A tryptophan on a loop is the most distinctive residue of this site on a polymerase nucleotidyl transferase domain-containing protein from Thermoprotei. Nearby lie a helix bearing both lysines and hydrophobic residues, and a loop running into a strand with backbone available for hydrogen bonding. The binder was a nanobody of 116 residues.

Target sequence: MMRGVNAGSLWNGTPAMKIIEKFIEEVRDKGVTIKALILIGSRARGDWKPWSDIDLLVVVDKDEDKYKIPVGIIDARPYTISELLEGIEKCEVEIIEAFEYGKVILDDGTWAEMRSRYAEVKKKYGIERYRGGWRIRNRA

Starting nanobody: EVQLVESGGGLVQAGGSLRLFCAASGFTVRDYMMAWLRQAPGKRREWVALIFEGGDLQYADSVKDRFTISRDNAKNTVSLQMNSLKPEDTAIYFCARMDLGLVDLWGQGTQVTVSS

Structure prediction before any mutation:
Amino acid sequence: MMRGVNAGSLWNGTPAMKIIEKFIEEVRDKGVTIKALILIGSRARGDWKPWSDIDLLVVVDKDEDKYKIPVGIIDARPYTISELLEGIEKCEVEIIEAFEYGKVILDDGTWAEMRSRYAEVKKKYGIERYRGGWRIRNRA
Amino acid sequence: EVQLVESGGGLVQAGGSLRLFCAASGFTVRDYMMAWLRQAPGKRREWVALIFEGGDLQYADSVKDRFTISRDNAKNTVSLQMNSLKPEDTAIYFCARMDLGLVDLWGQGTQVTVSS
Repeated sequence: MMRGVNAGSLWNGTPAMKIIEKFIEEVRDKGVTIKALILIGSRARGDWKPWSDIDLLVVVDKDEDKYKIPVGIIDARPYTISELLEGIEKCEVEIIEAFEYGKVILDDGTWAEMRSRYAEVKKKYGIERYRGGWRIRNRA
Repeated sequence: EVQLVESGGGLVQAGGSLRLFCAASGFTVRDYMMAWLRQAPGKRREWVALIFEGGDLQYADSVKDRFTISRDNAKNTVSLQMNSLKPEDTAIYFCARMDLGLVDLWGQGTQVTVSS
């Protein structure tokens, strides 16, 4: 079920969610199962401009599905579940941003499960906001 | 047959200029949103310049004021003038046709290499 998300508008006033809905349709038409779809970047944070990219994190089921993702003004960043878990464990900035500021558009339960894992990692390593970036306090 | 064919790529010194061309066949470029995208080594493909059906233009921040997209409806072509080139502009550049912001037709790409 797609959640109502305010992703702002484009240069011509079109809601960015209209483009995202077309993206979802095209991905599904190629037989790709979307495990989660997360709005990230400026449109998730709320500091977007009409010309800003539409940044999405896309969790897919199979590695081969990563190569079936449409391209355009959407900057889609595909992850398998194992890649997402690895990114969580490595405290990758893109993954941190997705859990901290991301807005969930679709989730079959995968993102919720990974959010629990992220919370454990965040506590374990002391991940915190620092001077416009992130700091890891307990890594060493 | 519907296709896009890019040309004009090559090696250029930093600070130099290069002009890319995209010839369209099987459809009229004026009727579509057209774009130039690029893919640098190890990076995802990103749009850099857009021209809308009505003629409005949009540029990525990284190329704003340096790149100019234009359309020649008589020749059915789209061009990208690239000035003040930097090493980080090194990429394969693709001409693309878009429908509602998603690419539905790609060119083969043309390599641009900017040496320091």

Every structure and binding effect here was a model's prediction, and none was measured. Numbering runs sequentially along each chain, without an antibody scheme.

At the start, the nanobody's M33 and F52 rested against that tryptophan, the target's W11. CDR3 lay across the target's helix, from K18 to F23, and made backbone hydrogen bonds to its V71 and I73. In the framework, R44 formed a salt bridge with the target's D75, and W47 hydrogen-bonded to the target's D53. Each variant was built on the current lead and compared with it.

## Variant 1: F52→G + L100→M

The predicted effect of F52→G in CDR2 + L100→M in CDR3 was positive. Glycine gave up the phenylalanine's contact with the target's W11, but the nanobody's L50 and Q58 now packed against that tryptophan and its D56 hydrogen-bonded to it. Removing the ring may have let these neighbors close in. Methionine kept the leucine's contacts with the target's K18 and K22 but lost I19, and the nanobody's V103 stopped packing on the target's V71. Neither mutation could be credited alone, and both went into the new lead.

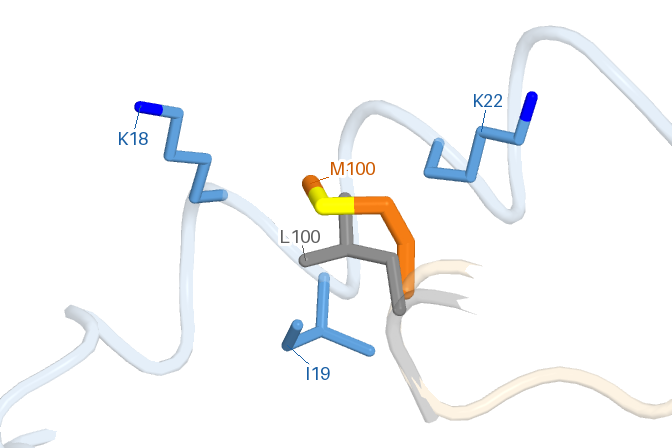
L100→M beside the target's K18, I19 and K22, with the old side chain in gray, the new one in orange and target residues in blue. Dashes in these pictures mark polar contacts in a single prediction; the text counts only contacts that most of the models share.

## Variant 2: G52→E

G52→E in CDR2 was disfavored by the calculation. The glycine had no steady target contact, yet with glutamate the model could not place the nanobody reliably. A long, charged side chain may have intruded near the target's W11. Glycine stayed.

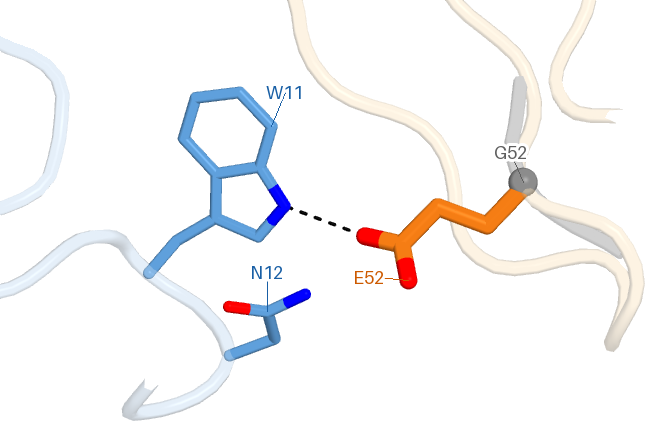
G52→E with the target's W11 and N12.

## Variant 3: V103→M

V103→M in CDR3 was predicted to be very harmful and was dropped. The valine's backbone had hydrogen-bonded to that of the target's V71, and the variant had no dependable binding arrangement. Methionine offers the same backbone groups, so its longer side chain presumably fitted poorly where the chains met.

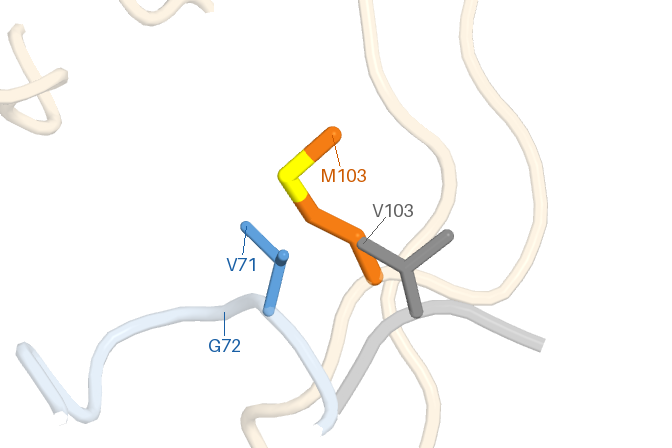
V103→M with the target's V71 and G72.

## Variant 4: D99→G + V103→L

The calculation strongly disfavored D99→G + V103→L, both in CDR3. Glycine removed the charge that had paired with the target's K22, while leucine added bulk beside the backbone bond to the target's V71. Either might explain why no convincing complex emerged. The lead was unchanged.

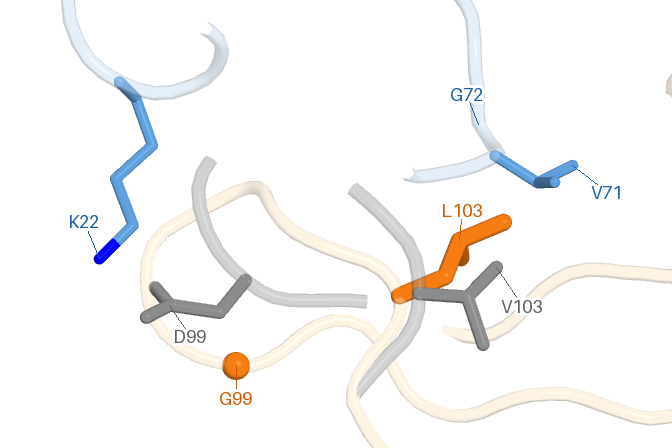
D99→G + V103→L laid onto the earlier design's pose, with the target's K22, V71 and G72.

## Variant 5: L102→F + V103→F

For L102→F + V103→F in CDR3, the predicted effect was strongly negative. The leucine had nestled among the target's K22, F23, E26, P70 and I74, right beside the valine's backbone bond. With adjacent rings in their place, the nanobody's position became uncertain. Crowding was a plausible cause, though it could not be pinned on either ring. Both were discarded.

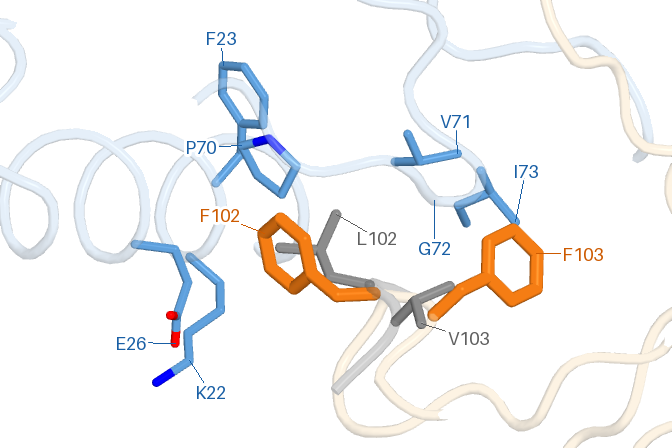
L102→F + V103→F with the target's K22, F23, E26, P70, V71, G72 and I73.

## Variant 6: D56→N + V103→I

D56→N in CDR2 + V103→I in CDR3 was predicted to do considerable harm. These were conservative changes: asparagine neutralized the aspartate that hydrogen-bonded to the target's W11, and isoleucine added one carbon beside the target's V71. Still, the model found no trustworthy placement, and the lead stood. Every larger residue tried at position 103 had accompanied a steep predicted loss, suggesting little spare room, although only methionine was tested alone.

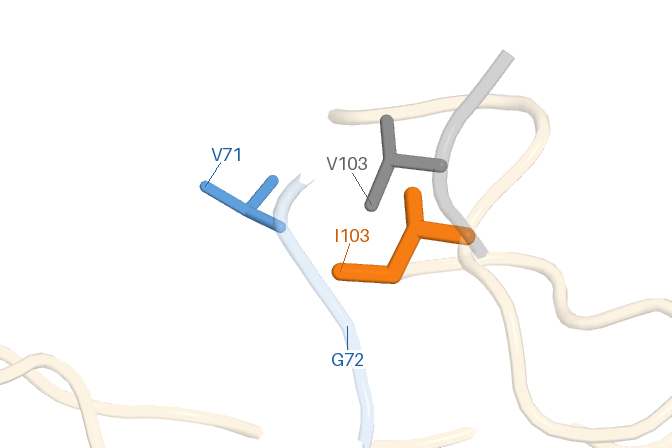
V103→I with the target's V71 and G72.

## Variant 7: L57→I + M100→L

The calculation favored L57→I in CDR2 + M100→L in CDR3, and this variant became the lead. Neither residue at position 57 touched the target steadily. The restored leucine at 100 regained the target's I19 while keeping K18 and K22, perhaps because its branched tip suited that helix surface better than methionine. The nanobody's V103 packed on the target's V71 again, while its L102 lost the target's E26. The contacts pointed toward position 100, but an indirect contribution from I57 remained possible.

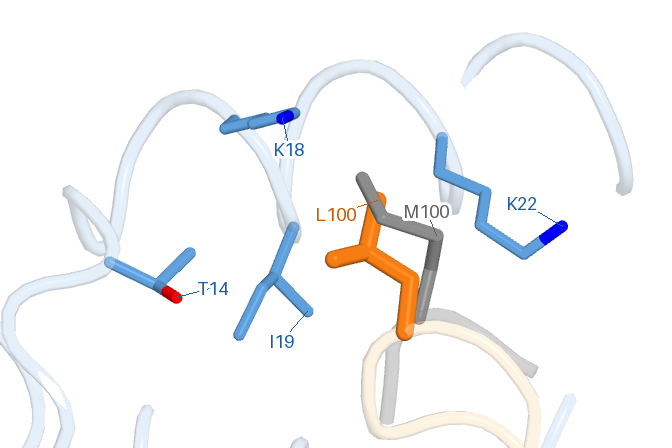
M100→L with the target's T14, K18, I19 and K22.

## Variant 8: G52→E

G52→E, tried in the updated lead, had a negative predicted effect. Where glycine had made no steady contact, glutamate hydrogen-bonded to the target's W11, but the bond from the nanobody's D56 disappeared. The nanobody's L102 also traded the target's I74 for E26. A tryptophan side chain has only one NH to donate, so the glutamate may simply have displaced its existing partner. Glycine was retained.

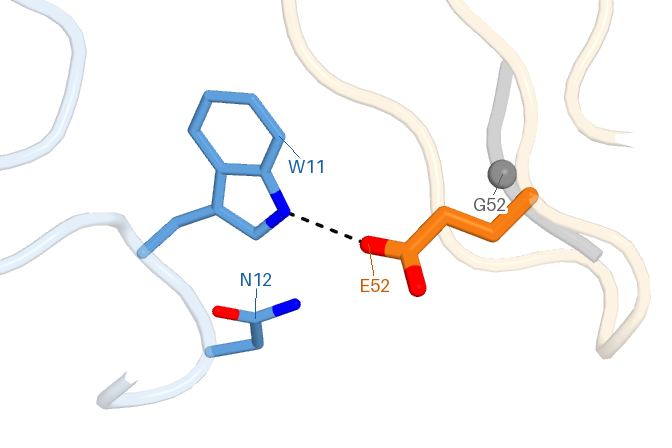
G52→E in the updated lead, with the target's W11 and N12.

## Variant 9: G101→F

G101→F in CDR3 was predicted to be very helpful. Glycine had contributed only a backbone hydrogen bond to the target's I73. Phenylalanine preserved it and packed among the target's L10, W11, N12, T14, I19 and I73, apparently filling a largely hydrophobic hollow between loop, helix and strand.

Elsewhere, the nanobody's W47 gained contact with the target's W11, and its Q58 and D61 engaged the target's W51, while its L102 lost the target's P70. The gain belonged to this single mutation, which entered the lead.

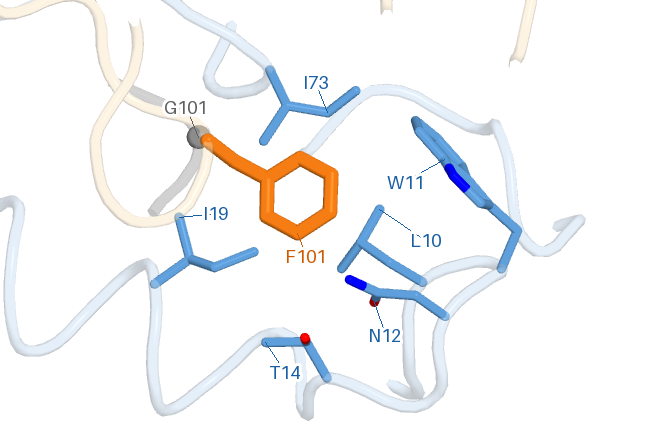
G101→F with the target's L10, W11, N12, T14, I19 and I73.

## Variant 10: Q58→L + F101→Y

Q58→L in CDR2 + F101→Y in CDR3 was heavily disfavored by the calculation. Leucine kept the glutamine's contact with the target's W11 but lost W51. Tyrosine retained the backbone bond and hydrogen-bonded to the target's N12, yet no longer packed on W11 or T14. The nanobody's W47 and L50 also lost the target's W11. Accommodating the hydroxyl may have disturbed this cluster, though the leucine could share the blame. Neither was kept.

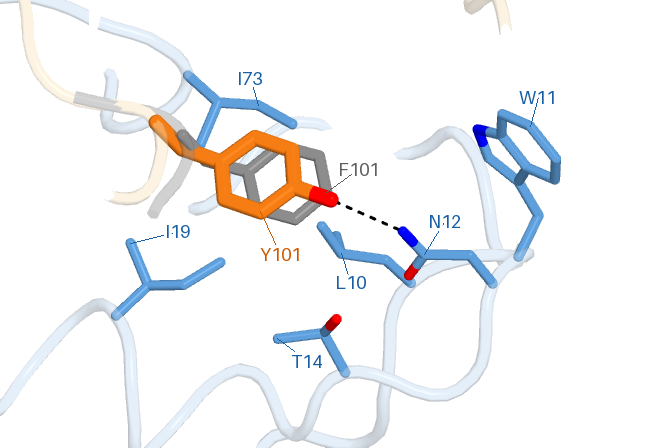
F101→Y with the target's L10, W11, N12, T14, I19 and I73.

## Variant 11: D56→L + Q58→M

The predicted effect of D56→L + Q58→M in CDR2 was sharply negative. Leucine replaced the hydrogen bond to the target's W11 with nonpolar contact, while methionine touched the target's W11 and W51 as glutamine had. The nanobody also lost the bond from its D61 to W51, and packing from its W47 to W11 and its R44 to the target's R77. These tryptophans seemed to need polar partners as well as hydrophobic cover. The lead held.

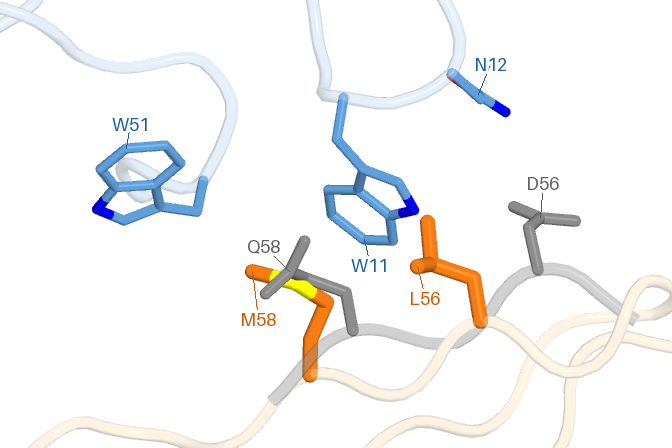
D56→L + Q58→M with the target's W11, N12 and W51.

## Variant 12: L50→R + F101→V

L50→R in CDR2 + F101→V in CDR3 was predicted to be severely harmful, so both were set aside. Both original residues had packed against the target's W11, and without them the model settled on no reliable complex. Arginine brought charge into a hydrophobic cluster, and valine was probably too short to fill the ring's space.

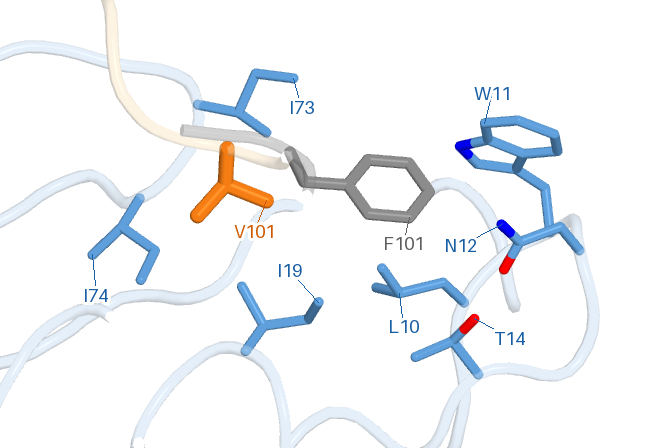
F101→V with the target's L10, W11, N12, T14, I19, I73 and I74.

## Variant 13: Q58→A

The calculation disfavored Q58→A in CDR2. Alanine still touched the target's W11 but no longer reached W51, and the nanobody's W47 lost W11. This single change suggested that glutamine helped by spanning both tryptophans. Reach was probably not everything, since methionine had also spanned them in a disfavored pair. Glutamine remained.

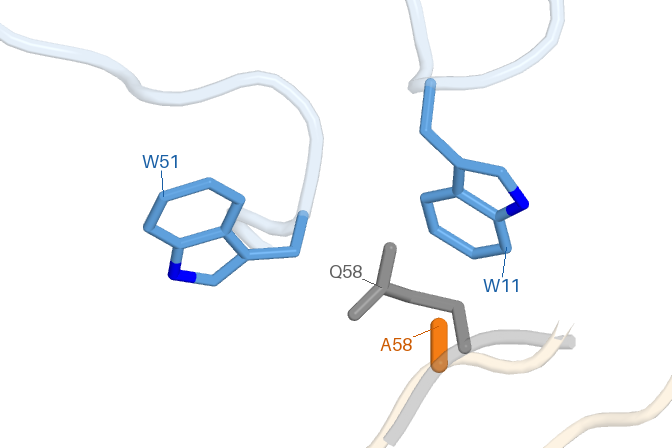
Q58→A with the target's W11 and W51.

## Variant 14: L100→A + F101→S

L100→A + F101→S in CDR3 had a large negative predicted effect and was not adopted. The leucine had covered the target's K18, I19 and K22, and the phenylalanine had filled the neighboring hollow. Shrinking both presumably removed too much nonpolar surface, and the modelled binding mode became unreliable.

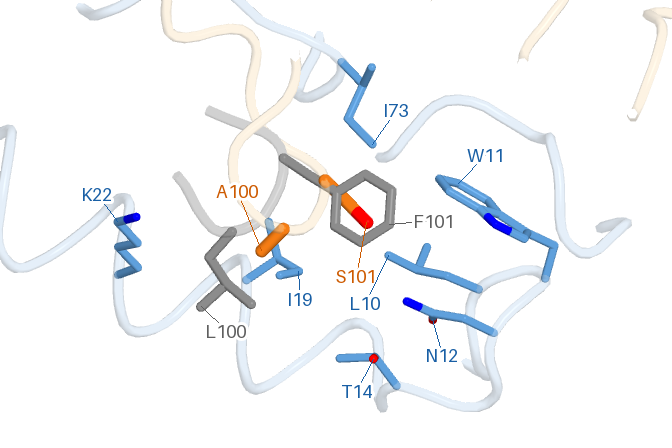
L100→A + F101→S with the target's L10, W11, N12, T14, I19, K22 and I73.

## Variant 15: L50→M + Q58→D

L50→M + Q58→D in CDR2 was strongly disfavored by the calculation. Methionine kept the leucine's contact with the target's W11 and added I73, but the shorter, charged aspartate touched W11 without reaching the target's W51. The nanobody's W47, M98 and L102 lost packing on the target's W11, G72 and I19, respectively. The loss of W51 echoed the alanine variant, though the methionine's share was unknown. Neither mutation was carried forward.

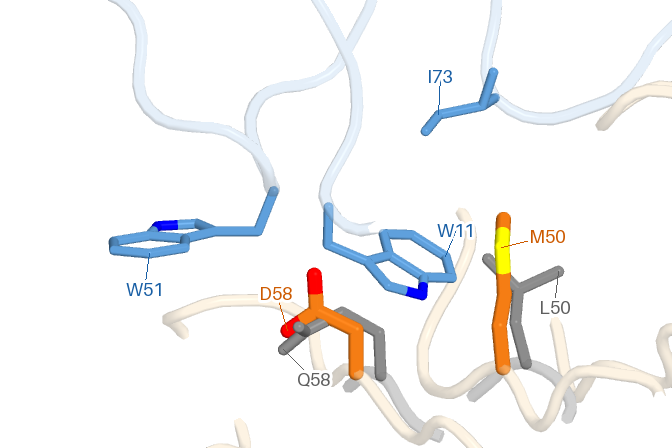
L50→M + Q58→D with the target's W11, W51 and I73.

## What the predictions favored

The best design was variant 9, which differed from the start by F52→G + L57→I + G101→F. Its interface was modelled with confidence, and its predicted binding was far better than the starting nanobody's.

Final nanobody: EVQLVESGGGLVQAGGSLRLFCAASGFTVRDYMMAWLRQAPGKRREWVALIGEGGDIQYADSVKDRFTISRDNAKNTVSLQMNSLKPEDTAIYFCARMDLFLVDLWGQGTQVTVSS

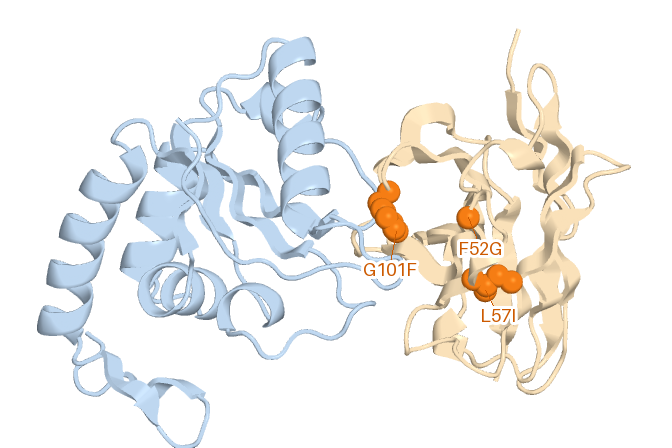
The whole final complex, with the target in pale blue, the nanobody in pale orange and side chains that differ from the start as orange spheres.

Above all, the predictions favored phenylalanine at nanobody position 101, filling the hollow lined by the target's L10, W11, I19 and I73. Around it, the best design kept leucines at 100 and 102 against the helix, aspartate at 99 opposite the target's K22, and a compact valine at 103, with backbone bonds to the target's V71 and I73.

For the target's tryptophans, they favored mixed chemistry from the nanobody: hydrophobic W47 and L50, hydrogen-bonding D56 and D61, and Q58 spanning both rings, with glycine leaving room at 52. The nanobody's R44 kept its salt bridge to the target's D75 but was never varied.

The clearest things to avoid, on these predictions, were glutamate at 52, a longer side chain at 103 and a truncated one at 58. On the weaker evidence of paired mutations, they also argued against small or hydroxyl-bearing residues at 101, charge at 50, and hydrophobic replacements for the polar side chains at 56 and 58.